Side-chain replacements in a minibinder against a bacterial CHC2 zinc finger domain

A tyrosine on a short strand marked the site studied here, with a leucine on the same strand, a phenylalanine in the adjoining loop and arginines on nearby helices. The target was a bacterial CHC2 zinc finger domain-containing protein, possibly represented by just one domain, and the binder was a helical protein of 77 residues. All structures and effects on binding were computed, and none was measured.

Target sequence: KSPIEEIIGEHVQLRNSGGGNLKGICPFHDEKSPSLSVSPPRGLYYCFGCQAGGDVTRFLRDIEHLDFSEAVERLASRANITLR

Starting binder sequence: SEEKKEKGRKILKEIKKKAKKELKDGDPEDGFWEFMYDIQKFYDEYGDDEELKELAKEDTKELMKKFKEAMEEMEED

The two are predicted to dock like this:
């Protein structure tokens, strides 16, 4: 289990926007307004500018150009196997 | 296959129905994130089918616009 806020926060500067949501500038397209929305309780993100979205695994696949298995392994490694 | 394609159309129809219900009766923020989850899983399973992908893309655009409008009314003053 890896917090989506922590993972996305390594690539995007996130700020509170109220309601438990975070906002940031989407890294997947050229835009300077904060169109990326992240919901840590739900483990999901969405960009209203380019419609990129999904869970943290999807984010890692897209930002680091990984396949699904590689993204799962990356998440497990970050969680430091705390789910033993 | 035609069997998988029919299943995909049925699932997409149910996703749309659920999303429209959430827009009417639910919390638009909760409904938006539920729709996001549902449509992402749909793409993961059916994204290889170009016909289904285009259908979902059209439906997604329309519904996302409605969710965005509803959530903007809630976001802050």
């Amino acid at each position: 289990k890896s917090p989506i806020e922590e993972i996305i926060g390594e690539h995007v500067q996130l700020r509170n926007s109220g309601g438990g949501n975070l906002k940031g500038i989407c890294p997947f397209h050229d835009e300077k307004s904060p169109s990326l929305s992240v919901s840590p309780p739900r483990g999901l993100y969405y960009c209203f500018g380019c419609q990129a979205g999904g869970d943290v695994t999807r984010f890692l696949r897209d930002i680091e150009h990984l396949d699904f298995s590689e993204a799962v392994e990356r998440l497990a490694s970050r969680a430091n196997i705390t789910l033993r | 296959s035609e069997e998988k394609k029919e299943k995909g159309r049925k699932i997409l129809k149910e996703i749309k129905k659920k999303a429209k219900k959430e827009l009417k009766d639910g919390d638009p923020e909760d409904g938006f994130w539920e729709f996001m989850y549902d449509i992402q899983k749909f793409y993961d399973e059916y994204g290889d089918d170009e016909e289904l992908k285009e259908l979902a893309k059209e439906d997604t655009k329309e519904l996302m616009k409605k969710f965005k409008e509803a959530m903007e009314e809630m976001e802050e003053d």

Each variant was built on the best design so far, the current lead, and compared with it. Replacements always refer to the binder.

The first variant, T60->N, altered the third helix. The starting design had no reliable placement on the target, so T60 could be assigned no contacts. The replacement was predicted to strengthen binding, and the variant became the current lead. N60 made no persistent contact, however, leaving the gain unexplained.

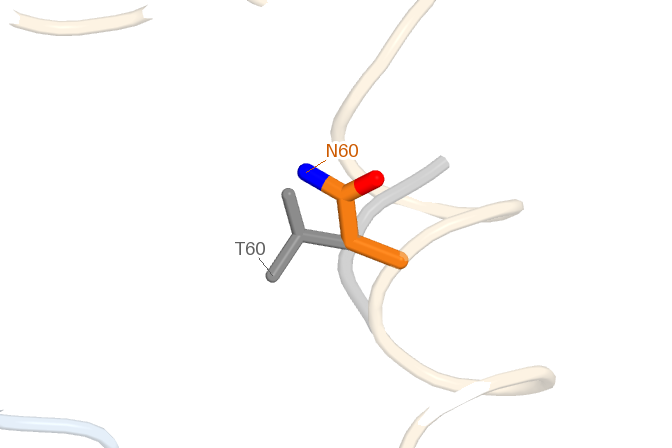
T60->N, with no target residue near enough to draw; close-ups show old side chains in gray, new ones in orange and target residues in blue. Only one of the repeated predictions is pictured each time, with dashes for its possible hydrogen bonds; the text goes by what most predictions agree on, which may be fewer bonds.

F32->W enlarged a ring in the second helix that rested against the target's Y46 and F48. Binding was predicted to weaken, and the lead was retained. The variant had no dependable pose, perhaps because the larger indole fitted poorly beside those target rings.

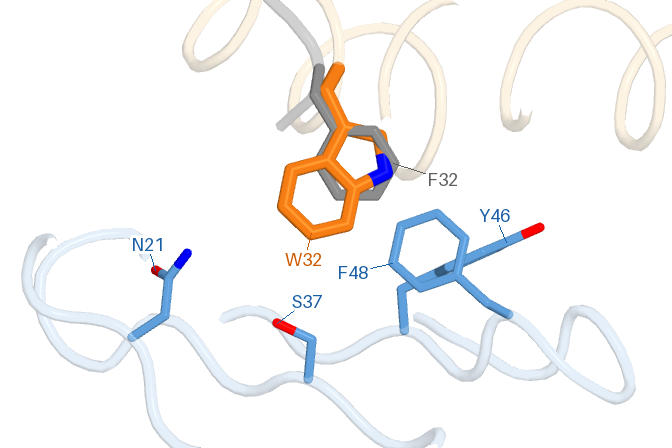
F32->W near the target's N21, S37, Y46 and F48.

E29->L/D30->E changed a glutamate hydrogen-bonded to the target's N21 and an aspartate paired with its R42. The prediction was for weaker binding, and the pair was dropped. No reliable pose emerged. Leucine lacks a hydrogen-bonding side chain and glutamate carries its charge farther out than aspartate, but their effects could not be separated.

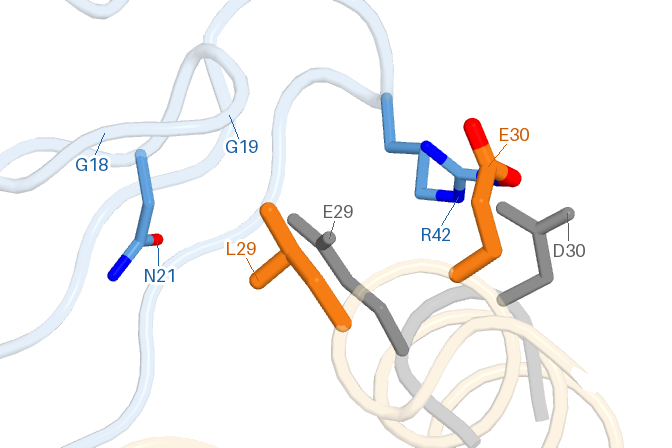
E29->L/D30->E with the target's G18, G19, N21 and R42.

In E2->R/M36->V, the glutamate had no lasting target contact, while the methionine lay across the target's L44, Y46, G53 and G54. Together they were predicted to strengthen binding, giving a new lead. R2 remained uninvolved, and V36 touched only Y46. A compact side chain may have let the helix seat more comfortably, although neither replacement was tested alone.

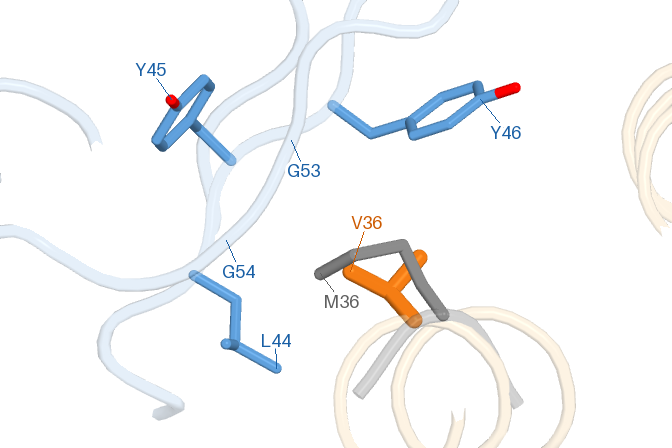
M36->V beside the target's L44, Y45, Y46, G53 and G54.

K18->R exchanged a first-helix lysine that did not engage the target. Predicted binding was essentially unchanged, and the lead stood. Arginine kept the positive charge and likewise found no partner.

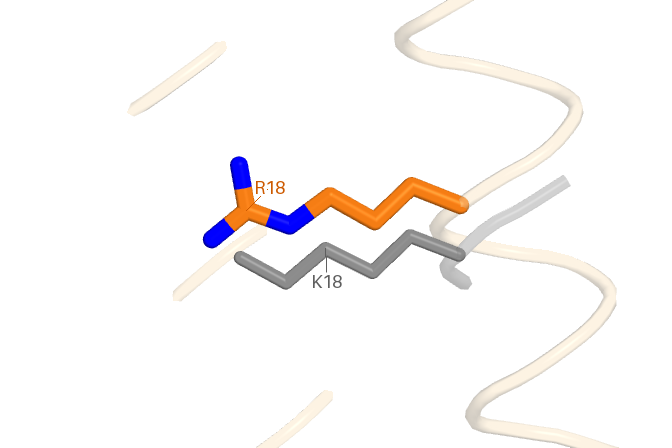
K18->R, with no target residue close enough to show.

F32->Y/W33->E altered neighbouring aromatics. F32 met the target's Y46 and F48, and W33 spread over its S37, V38, S39, R42, L44, Y45 and Y46. This variant was predicted to weaken binding greatly and was discarded. Its placement was uncertain. Putting a charged carboxylate where a broad ring had covered the strands was a plausible cause, though the added hydroxyl at position 32 may have contributed.

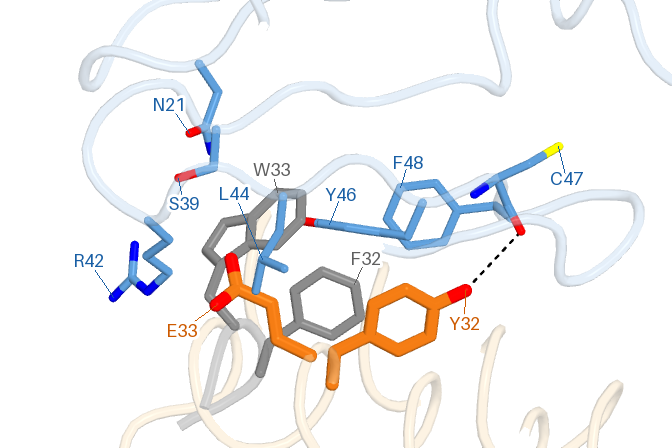
F32->Y/W33->E among target residues including R42, L44, Y46 and F48.

W33->Y/Q40->I/D44->E changed the same tryptophan, a glutamine resting on the target's G54 and an aspartate grazing its R58. Much weaker binding was predicted, so none was kept. The complex could not be modelled with confidence. Tyrosine offers less ring surface than tryptophan, but the other replacements prevented a firm attribution.

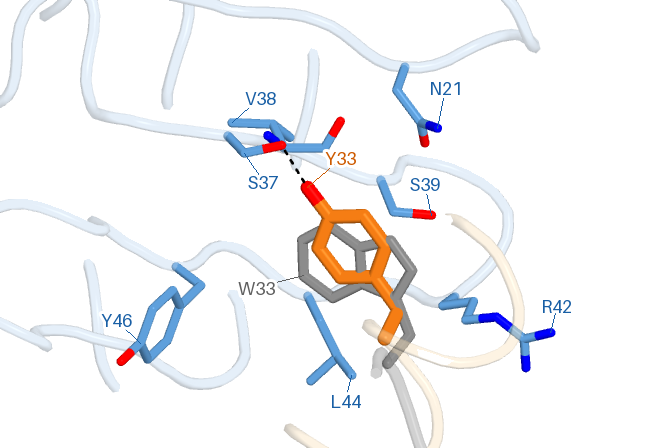
W33->Y with target residues including S37, V38, S39, L44 and Y46.

E29->Y/W33->L replaced the hydrogen-bond partner of the target's N21 along with the strand-covering tryptophan. The pair was predicted to weaken binding severely and was set aside. Again there was no trustworthy pose, suggesting that hydrophobicity alone might not substitute for a large, flat side chain at position 33.

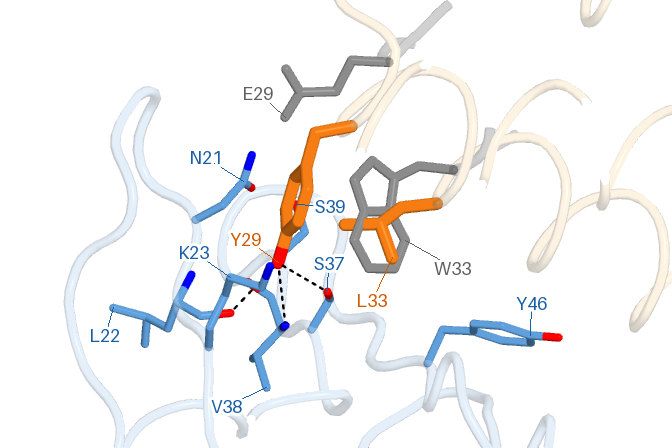
E29->Y/W33->L near target residues including N21, S37, S39 and Y46.

F32->I/V36->I involved two residues that touched the target's Y46, with F32 also reaching F48. Predicted binding weakened, leaving the lead in place. I32 kept F48 but lost Y46, while I36 contacted both L44 and Y46. The added contact at position 36 may have been too little to offset the missing aromatic ring.

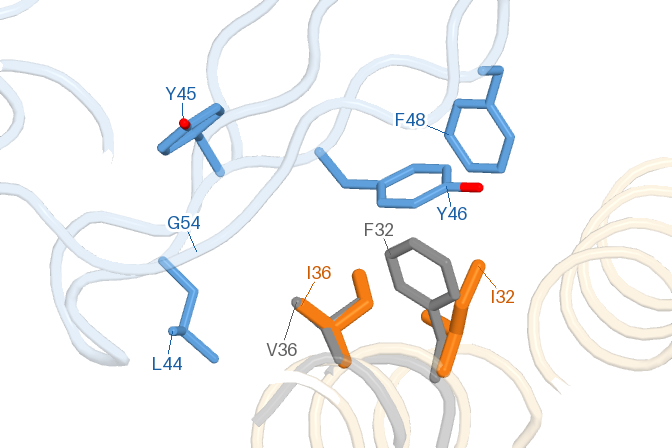
F32->I/V36->I beside target residues including L44, Y46 and F48.

In E29->Y/Q40->N/M64->G, the original residues respectively hydrogen-bonded to the target's N21, leaned on G54 and lay against Y46. The combination was predicted to strengthen binding and became the current lead. Y29 had no stable contact, N40 lay on the target's G53 and G54, and G64 only brushed Y46 and F48. Elsewhere in the binder, V36 reached the target's L44, and N60 formed hydrogen bonds to Y46, including one through its own backbone. Shorter side chains may have allowed a closer approach, but no single replacement could be credited.

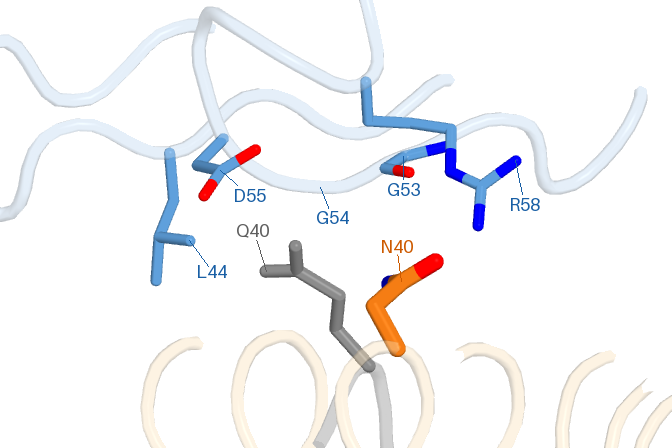
Q40->N with the target's L44, G53, G54, D55 and R58.

E75->A removed a charge near the binder's C-terminus that had no regular target partner. It was predicted to leave binding about the same and was not adopted. A75 also stayed clear of the interface, and new packing between the binder's N60 and the target's Y46 brought no evident benefit.

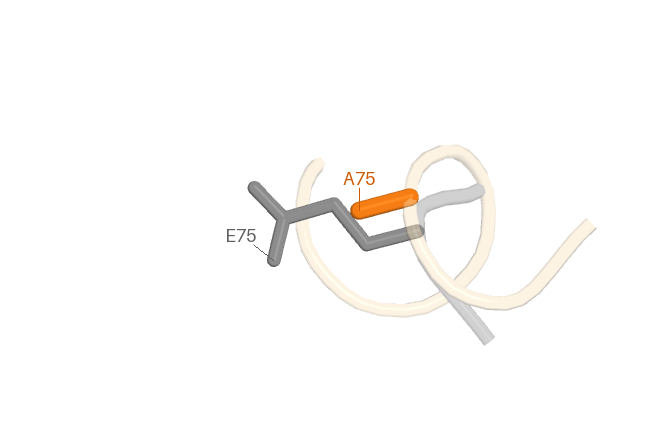
E75->A, with no target residue within drawing range.

F32->H/N60->L/K68->D affected both contacting helices. F32 touched the target's Y46 and F48, and K68 lay against F48. N60 hydrogen-bonded to Y46 and to the backbone of Q51, against which it also packed. A large loss of binding strength was predicted, and the variant was rejected. No dependable pose remained. Leucine could not supply the amide's hydrogen bonds, while histidine and aspartate probably made poorer neighbours for the target's F48.

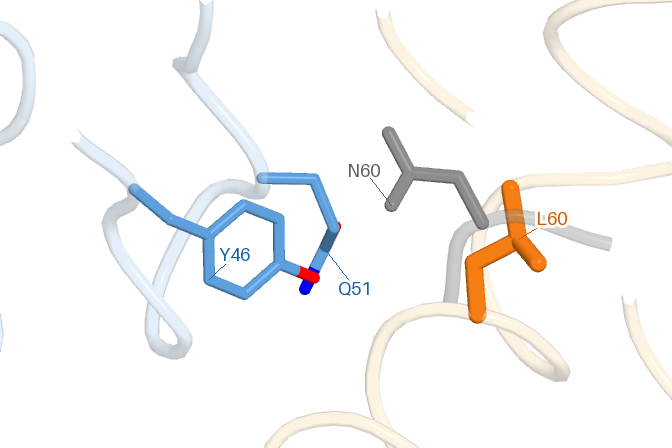
N60->L beside the target's Y46 and Q51.

W33->Y/Y37->V reduced both the tryptophan on the strands and a tyrosine resting on the target's L44. These replacements were predicted to weaken binding sharply and were not kept. Y33 hydrogen-bonded to the target's S37 and touched S39, R42 and L44, but no longer reached V38, Y45 or Y46. V37 still met L44, whereas the binder's V36 lost it. The binder's N40 left G54 and gained hydrogen bonds to the target's R58 and G53 backbone. The new polar contacts apparently did not compensate for the reduced packing.

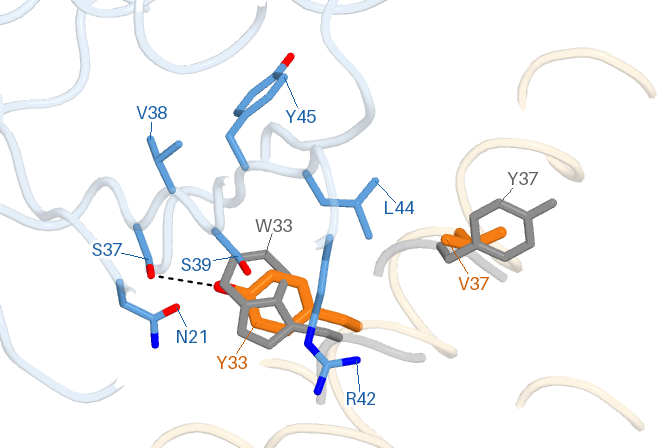
W33->Y/Y37->V with target residues including S37, S39, R42 and L44.

E34->W/V36->E/D44->K changed a glutamate without steady contacts, the valine on the target's L44 and Y46, and an aspartate now salt-bridged to its R58 and R61. Binding was predicted to weaken drastically, and the lead was unchanged. The variant could not be placed reliably. Either a carboxylate against a hydrophobic patch or a lysine facing arginines could have been responsible.

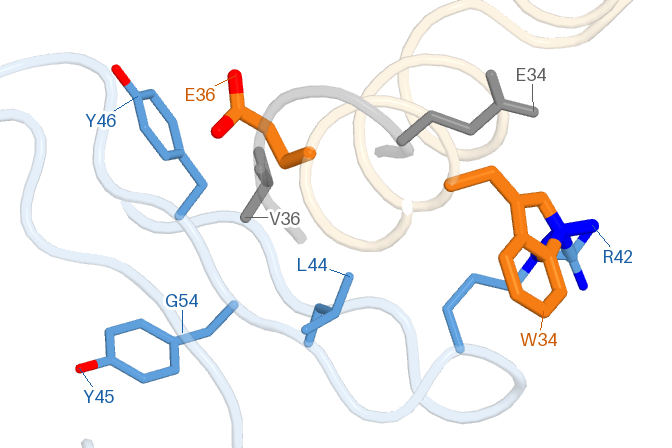
E34->W/V36->E near target residues including R42, L44 and Y46.

D44->S/K61->R/M71->V altered that salt-bridging aspartate, a lysine against the target's Q51 and a methionine against its F48. The outcome was a steep predicted fall in binding strength, and the set was abandoned. S44 and V71 had no persistent contacts. The binder's R61 still met Q51, but N60 no longer packed there. Lost charge pairing and lost hydrophobic reach probably both mattered.

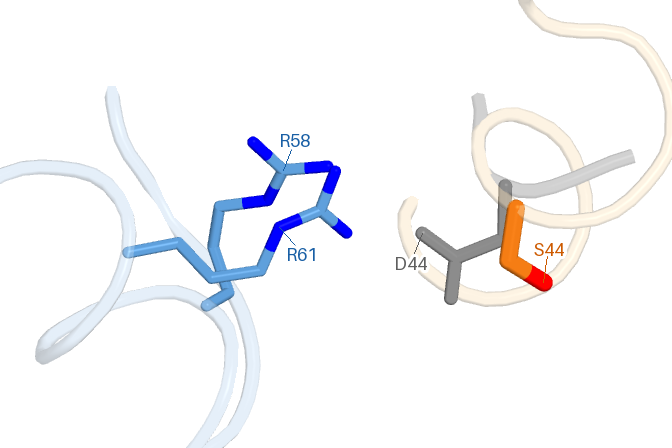
D44->S with the target's R58 and R61.

D30->E/Y37->I/K61->Y replaced the respective partners of the target's R42, L44 and Q51. This combination was predicted to weaken binding and was not carried forward. Each new residue kept its predecessor's partner, including the salt bridge. The binder's N40 gained a hydrogen bond to the target's R58 and N60 packed against Y46, while V36 lost L44. These modest shifts offered no clear explanation.

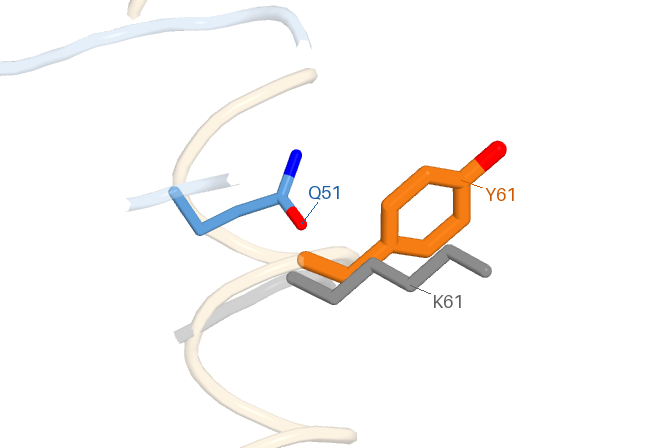
K61->Y beside the target's Q51.

In F32->Y/E34->K/K68->M, F32 and K68 shared the target's F48, F32 also touched Y46, and E34 had no regular partner. Far weaker binding was predicted, so the lead remained. The binder shifted: Y32 moved to the target's S37, M68 met K23, S35 and F48, and K34 stayed free. Y29 reached the target's G18 and G19, and W33 hydrogen-bonded to N21. However, V36 lost the target's L44, N40 lost G54, and D44 lost its salt bridge to R58. The new arrangement seemed to sacrifice more useful contacts than it created.

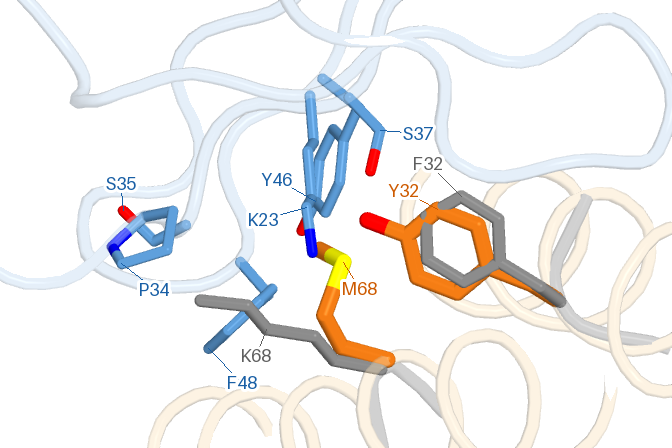
F32->Y/K68->M, with the old binder laid onto the new pose, near target residues including K23, S35, S37, Y46 and F48.

F32->R/W33->M removed both the ring against the target's Y46 and F48 and the ring covering its strands. The pair was predicted to weaken binding profoundly and was discarded. No credible pose was obtained, plausibly because flexible chains, one of them charged, could not reproduce the rigid aromatic surface.

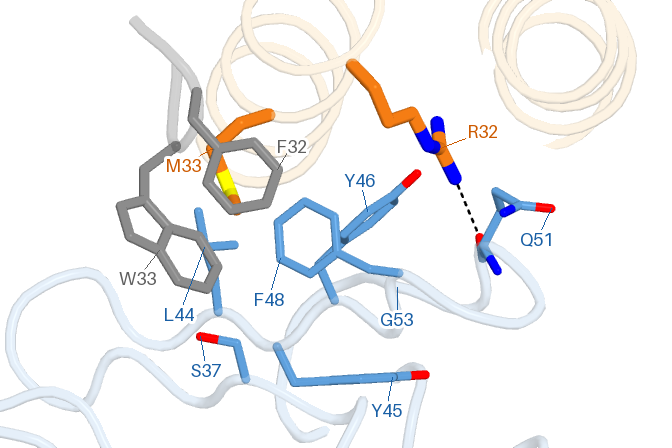
F32->R/W33->M among target residues including S37, L44, Y46 and F48.

Y43->F/E58->K changed a tyrosine that skimmed the target's R58 and a glutamate without lasting contacts. Predicted binding hardly moved, and the lead was kept. Neither new residue engaged the target steadily, consistent with both positions being peripheral.

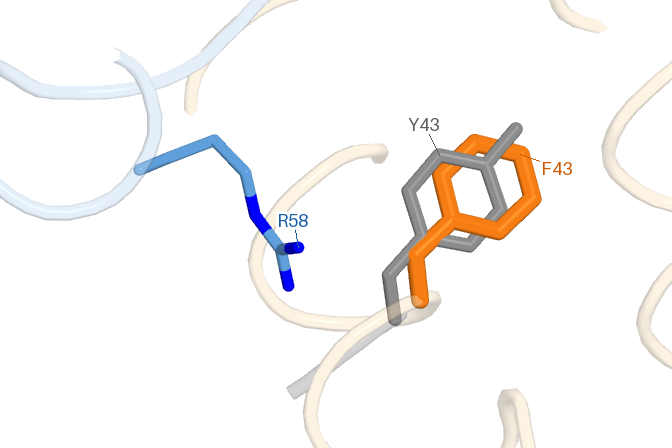
Y43->F beside the target's R58.

The best design overall carried E2->R/E29->Y/M36->V/Q40->N/T60->N/M64->G. It was predicted to bind far more strongly than the starting design, and its interface was modelled with confidence.

Final binder sequence: SREKKEKGRKILKEIKKKAKKELKDGDPYDGFWEFVYDINKFYDEYGDDEELKELAKEDNKELGKKFKEAMEEMEED

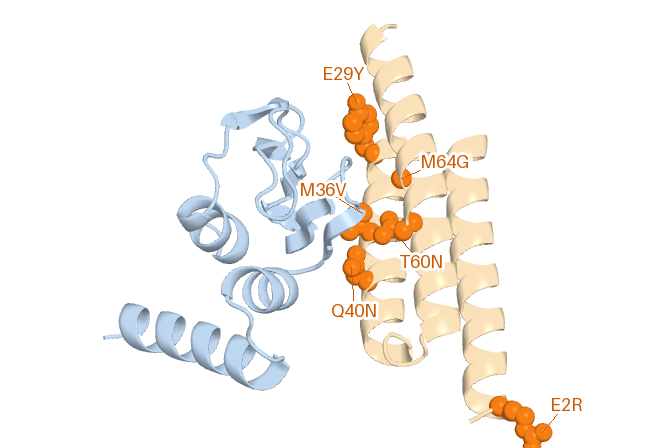
The final complex, with the target in pale blue, the binder in pale orange and side chains that differ from the start as orange spheres.

Taken together, the predictions favored an aromatic core on the binder's second helix, with W33 covering the target's strands and F32 meeting its Y46 and F48. Every variant that altered either residue was predicted to weaken binding, most severely when W33 was involved, although only F32 was changed alone. Beside them, the favored design placed compact, hydrophobic V36 against the target's L44 and Y46, aromatic Y37 against L44, and the short amide of N40 over G53 and G54.

Around this core, the predictions favored acidic side chains facing arginines: the binder's D30 with the target's R42, and D44 with R58 and R61. On the third helix, N60 supplied hydrogen bonds to the target's Y46 and Q51, and glycine at position 64 left room beside Y46. The long chains of the binder's K61, against Q51, and K68 and M71, against F48, completed the interface. With the caution that most replacements were tested in groups, the predictions argued against shrinking W33, enlarging or replacing F32, placing charge in the hydrophobic core, removing the amide at position 60, and neutralizing or reversing the charge at position 44.